# Mutating a nanobody against 8-oxo-dGTP diphosphatase

The target is 8-oxo-dGTP diphosphatase from Gammaproteobacteria.

Target sequence: MHHFDVAAGILCDAAGRVLIAERLGDGPFHGLWEFPGGKIAPGESPLQALTRELAEELGIEVNAAYSFMNLRHEYPDRLVTIEFFIVNQWRRDPEGREGQALRWVKKSQLGRAQLLPADEAVVAALQQMDN

Starting nanobody, numbered sequentially rather than by an antibody scheme: DVQLVESGGGLVQPGGSLRLSCAASGFTASLSLMGWFRQAPGKEREFIGAIDLATGSTFYAVSEKGRFTISRDNSKNTLYLQMNSLRPEDTAVYYCAAAEVEYGGGDAESYWGQGTLVTVSS

Modelled complex:
Amino acid sequence: MHHFDVAAGILCDAAGRVLIAERLGDGPFHGLWEFPGGKIAPGESPLQALTRELAEELGIEVNAAYSFMNLRHEYPDRLVTIEFFIVNQWRRDPEGREGQALRWVKKSQLGRAQLLPADEAVVAALQQMDN
Amino acid sequence: DVQLVESGGGLVQPGGSLRLSCAASGFTASLSLMGWFRQAPGKEREFIGAIDLATGSTFYAVSEKGRFTISRDNSKNTLYLQMNSLRPEDTAVYYCAAAEVEYGGGDAESYWGQGTLVTVSS
């Protein structure tokens, strides 16, 4: 059983939108979307990994973030945990530094945004924040 | 290696229903996502929907109008596409696809089936 720990960031703007990123590659599902982030390296805290990944992928400096939700996904050969952070303060404008497209999406519209199915629970939680 | 074999295609009348199957074999333990695509004559391949193999959550293309349902049988490593209220414009070759999807990255491994033809004609 392999274990993968992932940190992902939910950048929230003043208009109540969140940032999603197009998955890269040339596989069948590269056109789906995800919250930006990546694997937590040995010796990193989840917040350190988030900060590093967002600097690499979006070119931003994270100034404030807090843990929002931790999801566990068990696949036949591996366990994946994803710690989602709300990122509510950053410097610089996000850009797809790896060539990925970026979209700002209202939380109410996330269910139609073609995100990975594994994001279903975090989308539901984000949508309930506006109630 | 993973092999995907679609079946269940054929000729069906407008308004009819058809259930496609995709049997996965080989080293399927690494797969995280399976889905359906189609390619109509003269058009590019179009995403229909996918299912996450850990959670069972399904996701459909924005253009999908609620006539198609994706499900699976874990005991048989089989993905299904239930198609209802079929129309002539649904005529296409239907493809199964599978991938080991890495969150925050691209697909590590991905696979396509050979396709099964669905013809909707009166």
């Amino acid at each position: 059983m392999h274990h993968f720990d992932v940190a992902a960031g939910i950048l929230c703007d003043a208009a109540g939108r969140v940032l999603i990123a197009e998955r890269l590659g040339d596989g069948p599902f590269h056109g789906l979307w995800e919250f930006p982030g990546g694997k937590i390296a040995p010796g990193e805290s989840p917040l350190q990994a988030l900060t590093r990944e967002l600097a690499e992928e979006l070119g931003i400096e994270v100034n404030a973030a807090y843990s929002f939700m931790n999801l566990r996904h068990e696949y036949p050969d591996r366990l994946v945990t994803i710690e989602f952070f709300i990122v509510n303060q950053w410097r610089r404008d996000p850009e797809g530094r790896e060539g990925q497209a970026l979209r700002w999406v209202k939380k109410s519209q996330l269910g139609r945004a073609q995100l990975l199915p594994a994001d279903e629970a975090v989308v539901a939680a984000l949508q309930q924040m506006d109630n | 290696d993973v092999q995907l074999v679609e079946s269940g295609g054929g000729l069906v009348q407008p308004g009819g229903s058809l259930r496609l199957s995709c049997a996965a074999s080989g080293f399927t333990a690494s797969l995280s996502l399976m889905g359906w695509f189609r390619q109509a004559p003269g058009k590019e391949r179009e995403f229909i929907g996918a299912i996450d193999l850990a959670t069972g959550s399904t996701f459909y293309a924005v253009s999908e109008k609620g006539r198609f349902t994706i499900s699976r049988d874990n005991s048989k490593n089989t993905l299904y596409l239930q198609m209802n209220s079929l129309r002539p414009e649904d005529t296409a070759v239907y493809y199964c696809a599978a991938a080991e999807v890495e969150y925050g990255g691209g697909d590590a491994e991905s696979y396509w089936g050979q396709g099964t033809l669905v013809t909707v004609s009166s």

All structures and binding effects described here are computed, and none has been measured in a laboratory.

## 1. G105K

The first step replaces G105 in the binder's CDR3, whose backbone hydrogen-bonds to target R23. Lysine here is predicted to strengthen binding, and the variant becomes the incumbent, the design on which the next mutation is made.

K105 keeps the backbone bond and finds no new partner, so its own contacts do not explain the gain. Elsewhere, binder D52, A97 and Y103 pick up target A118, F29 and V6, respectively, while binder E102 loses its bond to target R23.

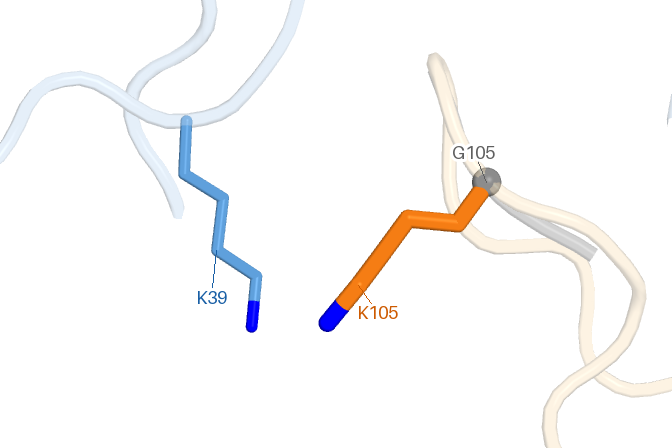
G105K beside target K39, with the old residue in gray, the new side chain in orange and the target in blue. Only one of the repeated predictions is pictured each time, with dashes for its possible hydrogen bonds; a bond that most other predictions lack is treated as absent in the text.

## 2. S30E

Binder S30, in CDR1, makes a backbone hydrogen bond to target R78. Glutamate in its place is strongly disfavored by the calculation, and serine stays.

The backbone bond survives, but no salt bridge to the arginine forms. In CDR2, D52 loses its close fit against target Y75 and A118, and T55 leaves target H73. This loosening of a neighboring loop may account for the penalty.

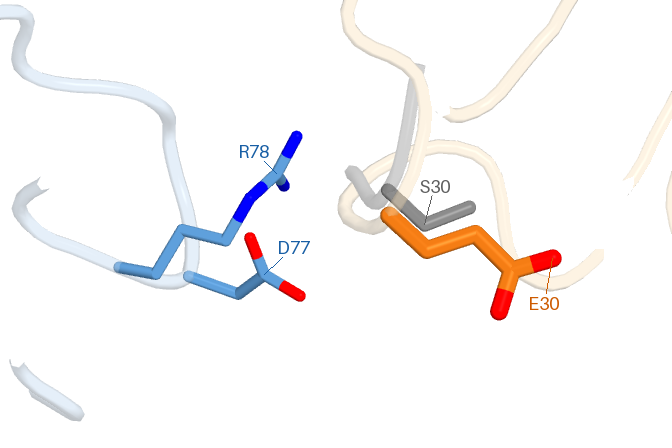
S30E with target D77 and R78.

## 3. A29S and Y103R

Binder A29, in CDR1, only grazes target P76, D77 and R78. Y103, in CDR3, nestles among target V6, E34, I82, F84, L116 and D119, hydrogen-bonding to D119 and the backbone of F35. The double mutant is predicted to bind far more tightly, and both mutations are carried forward.

S29 remains at the fringe. R103 gives up much of the tyrosine's contact but still lies against target V6 and I82, and it forms a salt bridge with D119. Pairing that carboxylate with a positive charge is a plausible source of the gain, although the step does not separate the two mutations.

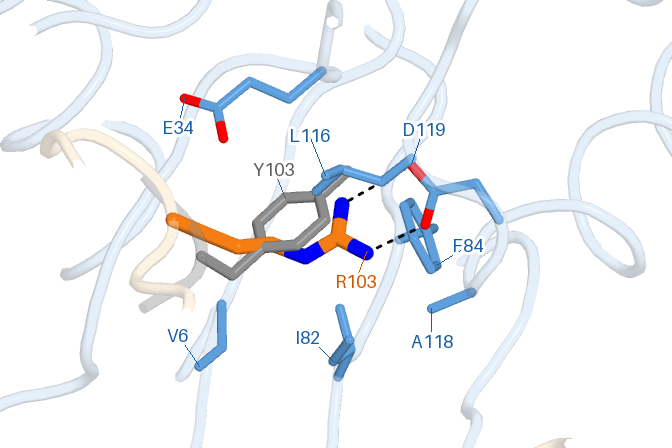
Y103R among target V6, E34, I82, F84, L116, A118 and D119.

## 4. V101I

V101 in the binder's CDR3 rests against target L116. Lengthening it to isoleucine leaves predicted binding essentially unchanged, so the incumbent stands.

I101 keeps that contact and also reaches target R23. The extra methylene group probably buries too little surface to matter.

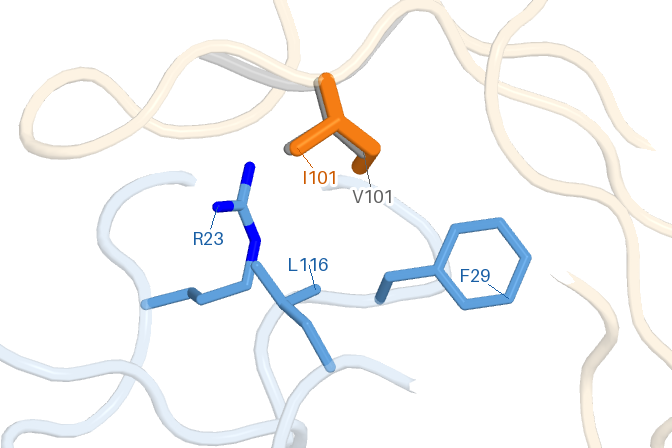
V101I with target R23, F29 and L116.

## 5. S57F

In CDR2, binder S57 lies against target P117 and E120 and hydrogen-bonds to the latter. Phenylalanine is predicted to diminish binding sharply and is not kept.

The ring touches the same two residues but cannot supply the hydrogen bond. A bulky nonpolar group is probably a poor exchange for a small hydroxyl beside the carboxylate of target E120.

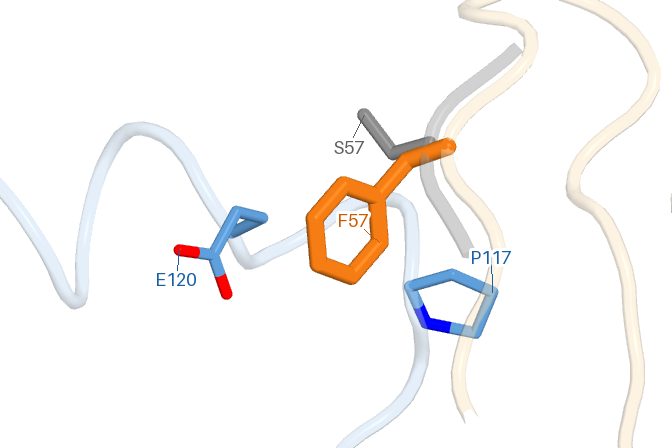
S57F with target P117 and E120.

## 6. S32D and K105G

Binder S32, in CDR1, sits against target Y75. K105, which this step returns to glycine, has only glancing contact with target R23, L24 and E34 in the incumbent. The predicted effect of the pair is strongly negative, and neither is retained.

D32 stays on target Y75 and gains a salt bridge with R78, while binder E100 loses its close fit against that arginine. G105 remains peripheral. The penalty could reflect the undoing of step 1, a poor fit for aspartate beside an aromatic ring, or both. A new salt bridge does not guarantee a predicted gain.

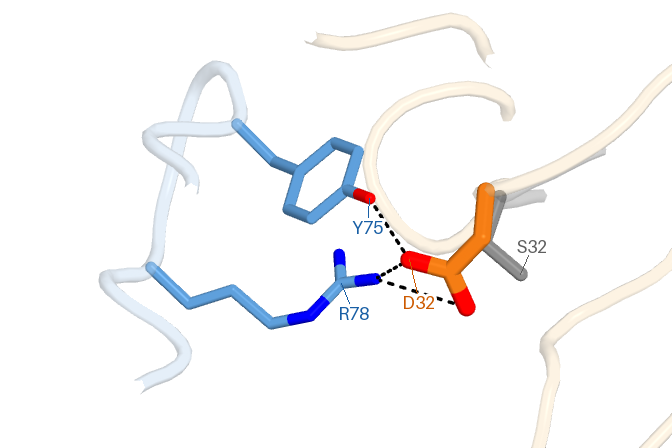
S32D with target Y75 and R78.

## 7. G35F

Binder G35, at the end of CDR1, is just within reach of target F29. With phenylalanine here, the nanobody is predicted to bind much more weakly, so glycine remains.

The calculation cannot place this variant reliably on the target, leaving its contacts unknown. One possibility is that a large ring crowds the space where target F29 meets the binder.

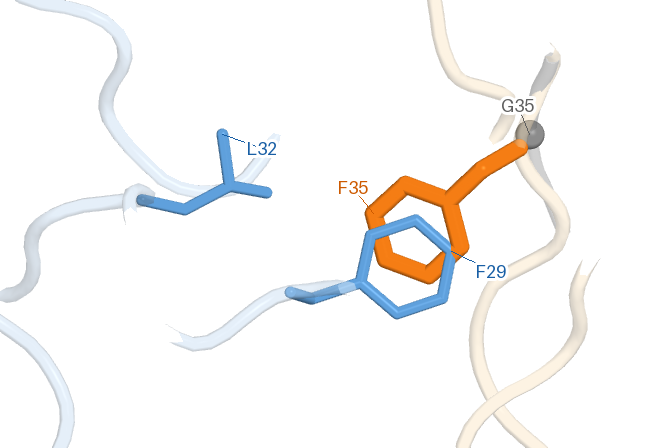
G35F laid onto the earlier design's pose, with target F29 and L32.

## 8. E100Y

E100 in the binder's CDR3 runs alongside target R78 and forms a salt bridge with it. The calculation is indifferent to tyrosine at this position, and the incumbent is unchanged.

Y100 loses the charge pairing but still leans on the arginine. Either the ring compensates or the salt bridge contributes little, as is common for ion pairs exposed to water.

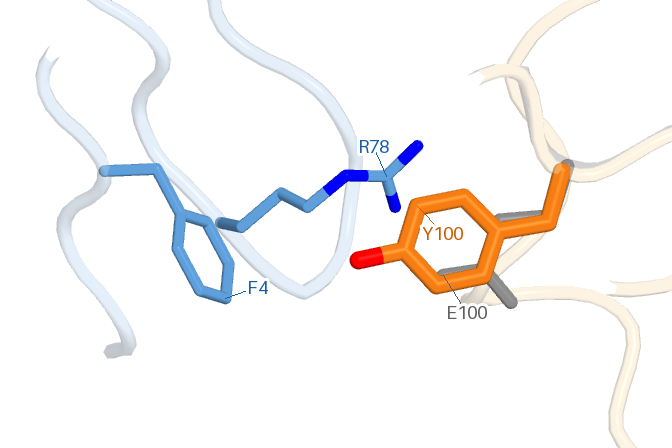
E100Y with target F4 and R78.

## 9. F59L

Binder F59, in CDR2, contacts target Q114. Leucine is predicted to boost binding, and this variant becomes the incumbent.

Although smaller, L59 meets target L32 and P117 as well as Q114, and binder framework residue V62 also comes against Q114. A branched aliphatic side chain seems to follow this surface better than a flat ring does.

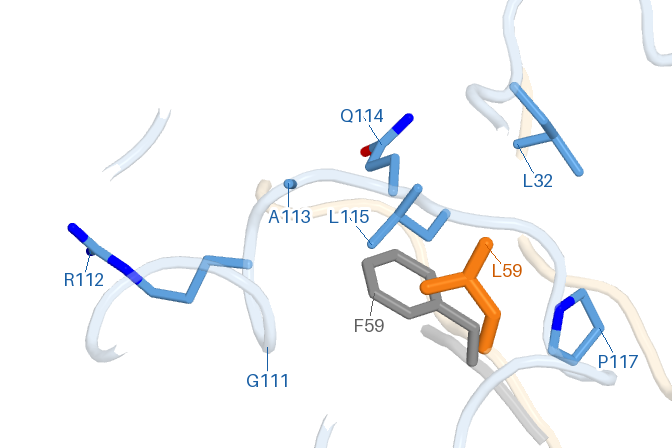
F59L with nearby target residues, including L32, Q114, L115 and P117.

## 10. S32Y

This step returns to binder S32, the CDR1 neighbor of target Y75. Tyrosine is predicted to weaken binding, and serine is kept.

Y32 touches target Y75, R78 and V80 and hydrogen-bonds to R78. However, binder S29 loses a backbone hydrogen bond to target D77, and binder E100 no longer lies snugly against R78. Aspartate at position 32 also engages R78 as E100 loosens, which suggests that reaching for the arginine from here disturbs existing contacts.

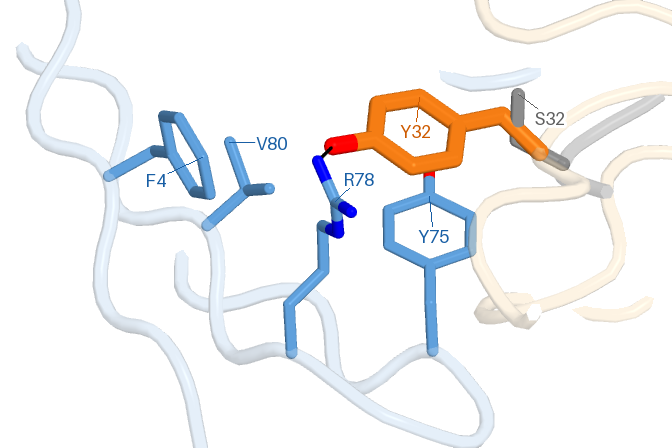
S32Y with target F4, Y75, R78 and V80.

## 11. L33S and R103H

Binder L33, in CDR1, spans target F29 and P117, while R103, in CDR3, touches target I82 and pairs with D119. Together the mutations are disfavored by the calculation, and the incumbent holds.

S33 keeps target F29 but loses P117. H103 touches target V6 and has neither the I82 contact nor the salt bridge, as might be expected of a shorter, mostly neutral side chain. Lost nonpolar contact and lost charge pairing may both contribute.

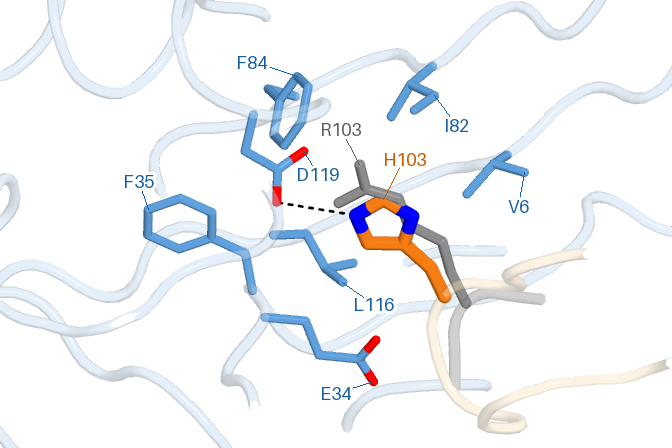
R103H among target V6, E34, F35, I82, F84, L116 and D119.

## 12. S29E

In the incumbent, S29 of CDR1 rests on target D77, and their backbones share a hydrogen bond. Glutamate is predicted neither to strengthen nor to weaken binding appreciably, so it is not adopted.

E29 fits less closely against the aspartate but preserves the hydrogen bond. An interaction between backbones probably asks little of the side chain.

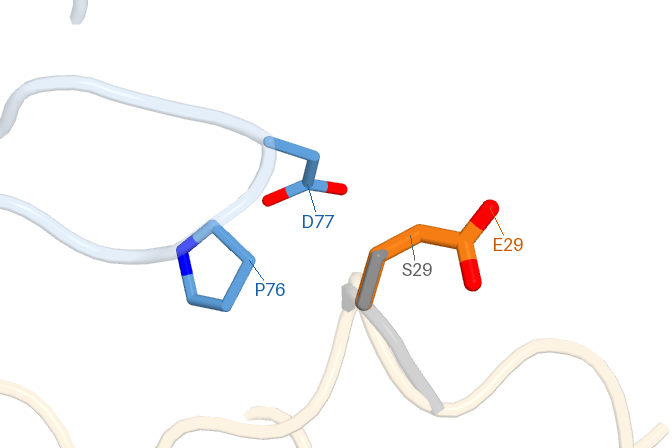
S29E with target P76 and D77.

## 13. G106K

The backbone of binder G106, in CDR3, hydrogen-bonds to target R23. For lysine, the predicted effect is about neutral, and glycine stays.

K106 trades that bond for contact with target L24. Meanwhile, binder E102 gains a backbone bond to target R23, binder R103 bonds to the backbone of target F35, and binder E100 loses its salt bridge. The loop appears to rearrange with gains and losses in balance.

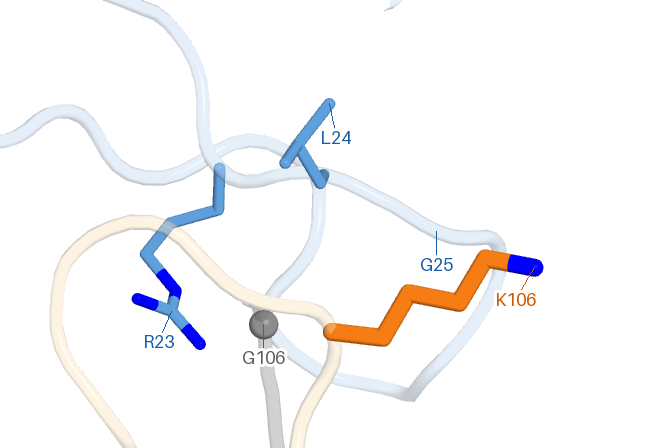
G106K with target R23, L24 and G25.

## 14. S57R and L59H

Both mutations fall in the binder's CDR2. S57 touches target P117 and hydrogen-bonds to E120, and L59 fits against target L32, Q114 and P117. This variant is predicted to bind far more weakly and is set aside.

R57 lies against target P117 and A121 without forming a salt bridge to E120. H59 keeps target Q114 and takes over hydrogen bonding to E120 but leaves L32 and P117. Binder D52 also withdraws from target P117 and A118. As with phenylalanine, bulk at position 57 may be hard to accommodate, though losing the leucine could matter as much.

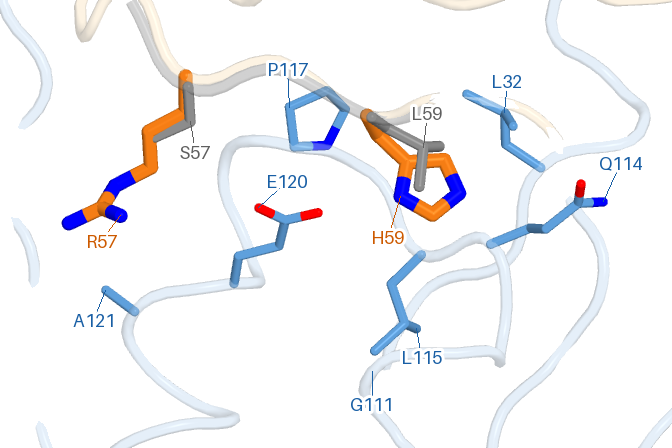
S57R and L59H with target residues including L32, Q114, P117, E120 and A121.

## 15. S29K

Binder S29, joined backbone to backbone with target D77, is now replaced by lysine. Predicted binding hardly moves, and the incumbent keeps serine.

K29 retains the bond and touches target P76 and D77 without making a salt bridge. Since opposite charges fare alike here, the side chain's identity seems unimportant.

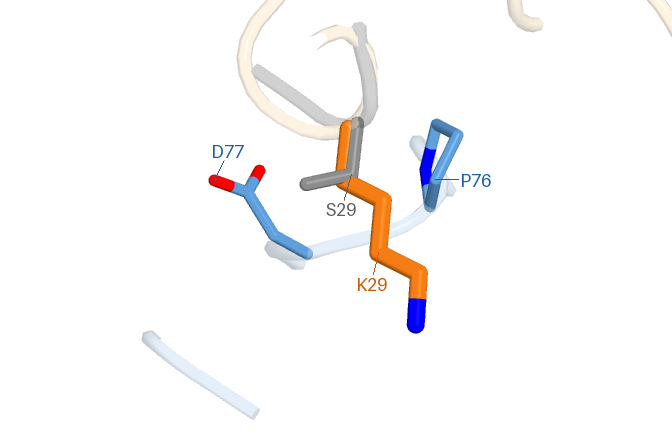
S29K with target P76 and D77.

## 16. E100R

This mutation reverses the charge of binder E100, the CDR3 salt-bridge partner of target R78. It is neither favored nor disfavored by the calculation, and glutamate remains.

R100 stays against target R78 despite their like charges and forms a salt bridge with the adjacent D77. The attraction may offset the repulsion. Together with the tyrosine variant, this suggests that the original ion pair is dispensable.

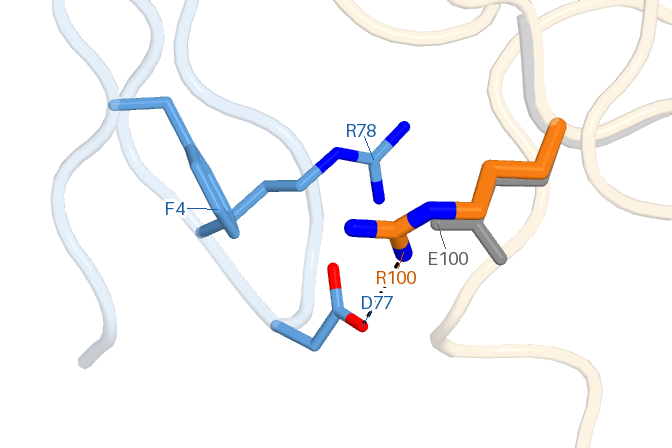
E100R with target F4, D77 and R78.

## 17. Y111M

Y111, at the end of the binder's CDR3, only brushes target P28. The methionine variant is predicted to bind about as tightly as the incumbent and does not replace it.

M111 is similarly marginal, so this position probably has little influence on the interface.

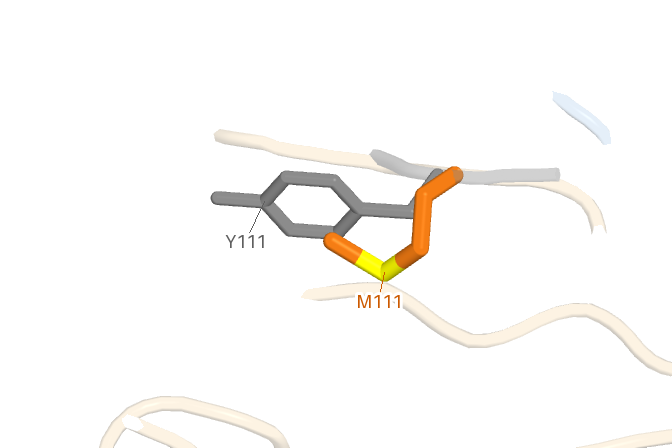
Y111M, with no target residue near enough to be drawn.

## 18. L53G and D107F

Binder L53, in CDR2, makes slight contact with target Y75, and D107, in CDR3, forms a salt bridge with target R23. The pair is predicted to weaken binding greatly, and both are discarded.

G53 remains at the margin. F107 lies against target R23 and F29 but cannot balance the arginine's charge, and binder A54 loses contact with target E74. The missing salt bridge is one likely cost and added flexibility in CDR2 another, but their shares cannot be assigned.

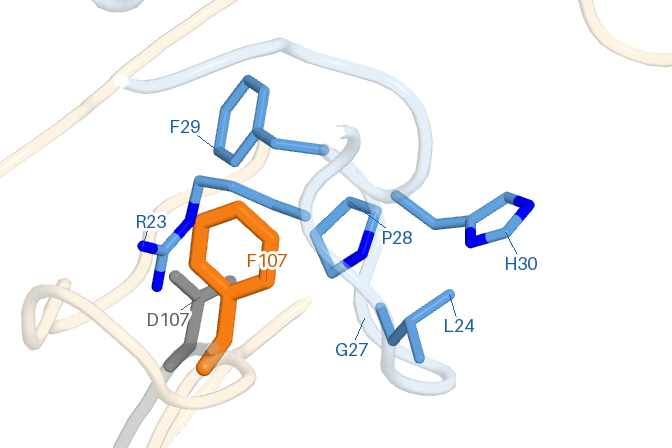
D107F with target R23, L24, G27, P28, F29 and H30.

## The resulting design and what the target prefers

The best design is the incumbent from step 9. It carries A29S, F59L, Y103R and G105K, has a confidently modelled interface, and is predicted to bind far more tightly than the starting nanobody.

Final sequence: DVQLVESGGGLVQPGGSLRLSCAASGFTSSLSLMGWFRQAPGKEREFIGAIDLATGSTLYAVSEKGRFTISRDNSKNTLYLQMNSLRPEDTAVYYCAAAEVERGKGDAESYWGQGTLVTVSS

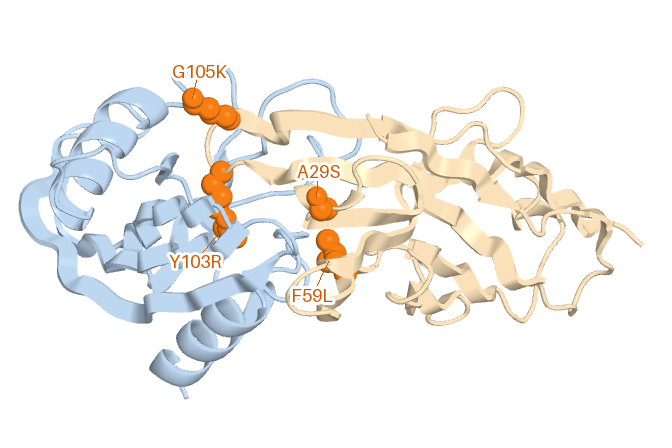
The whole final complex, with the target in pale blue, the binder in pale orange and the side chains that differ from the start as orange spheres.

The predictions favor a CDR3 that complements the target's charges. Binder R103 pairs with target D119 while touching I82, binder D107 pairs with target R23, and binder E102 with target K39. The case for arginine at 103 and aspartate at 107 rests on double mutants, and E102 is untested. Lysine is favored over glycine at 105, for reasons the contacts leave unclear.

Around target P28, F29, L32 and P117, the modelled interface is largely nonpolar, built from binder L33, F37, F47, L59, A97, A99 and W112. Fit seems to count for more than size, with leucine favored over phenylalanine at binder position 59. The predictions also favor keeping small residues at three binder positions: serine at 32 beside target Y75, glycine at 35 near target F29, and serine at 57 for its hydrogen bond to target E120.

Binder positions 29, 100, 101, 106 and 111 accept the single mutations tried with no clear predicted gain. The calculations chiefly discourage added bulk at 32, 35 and 57, combinations that remove the salt bridges of 103 or 107, and changes that loosen the fit of CDR2 against the target.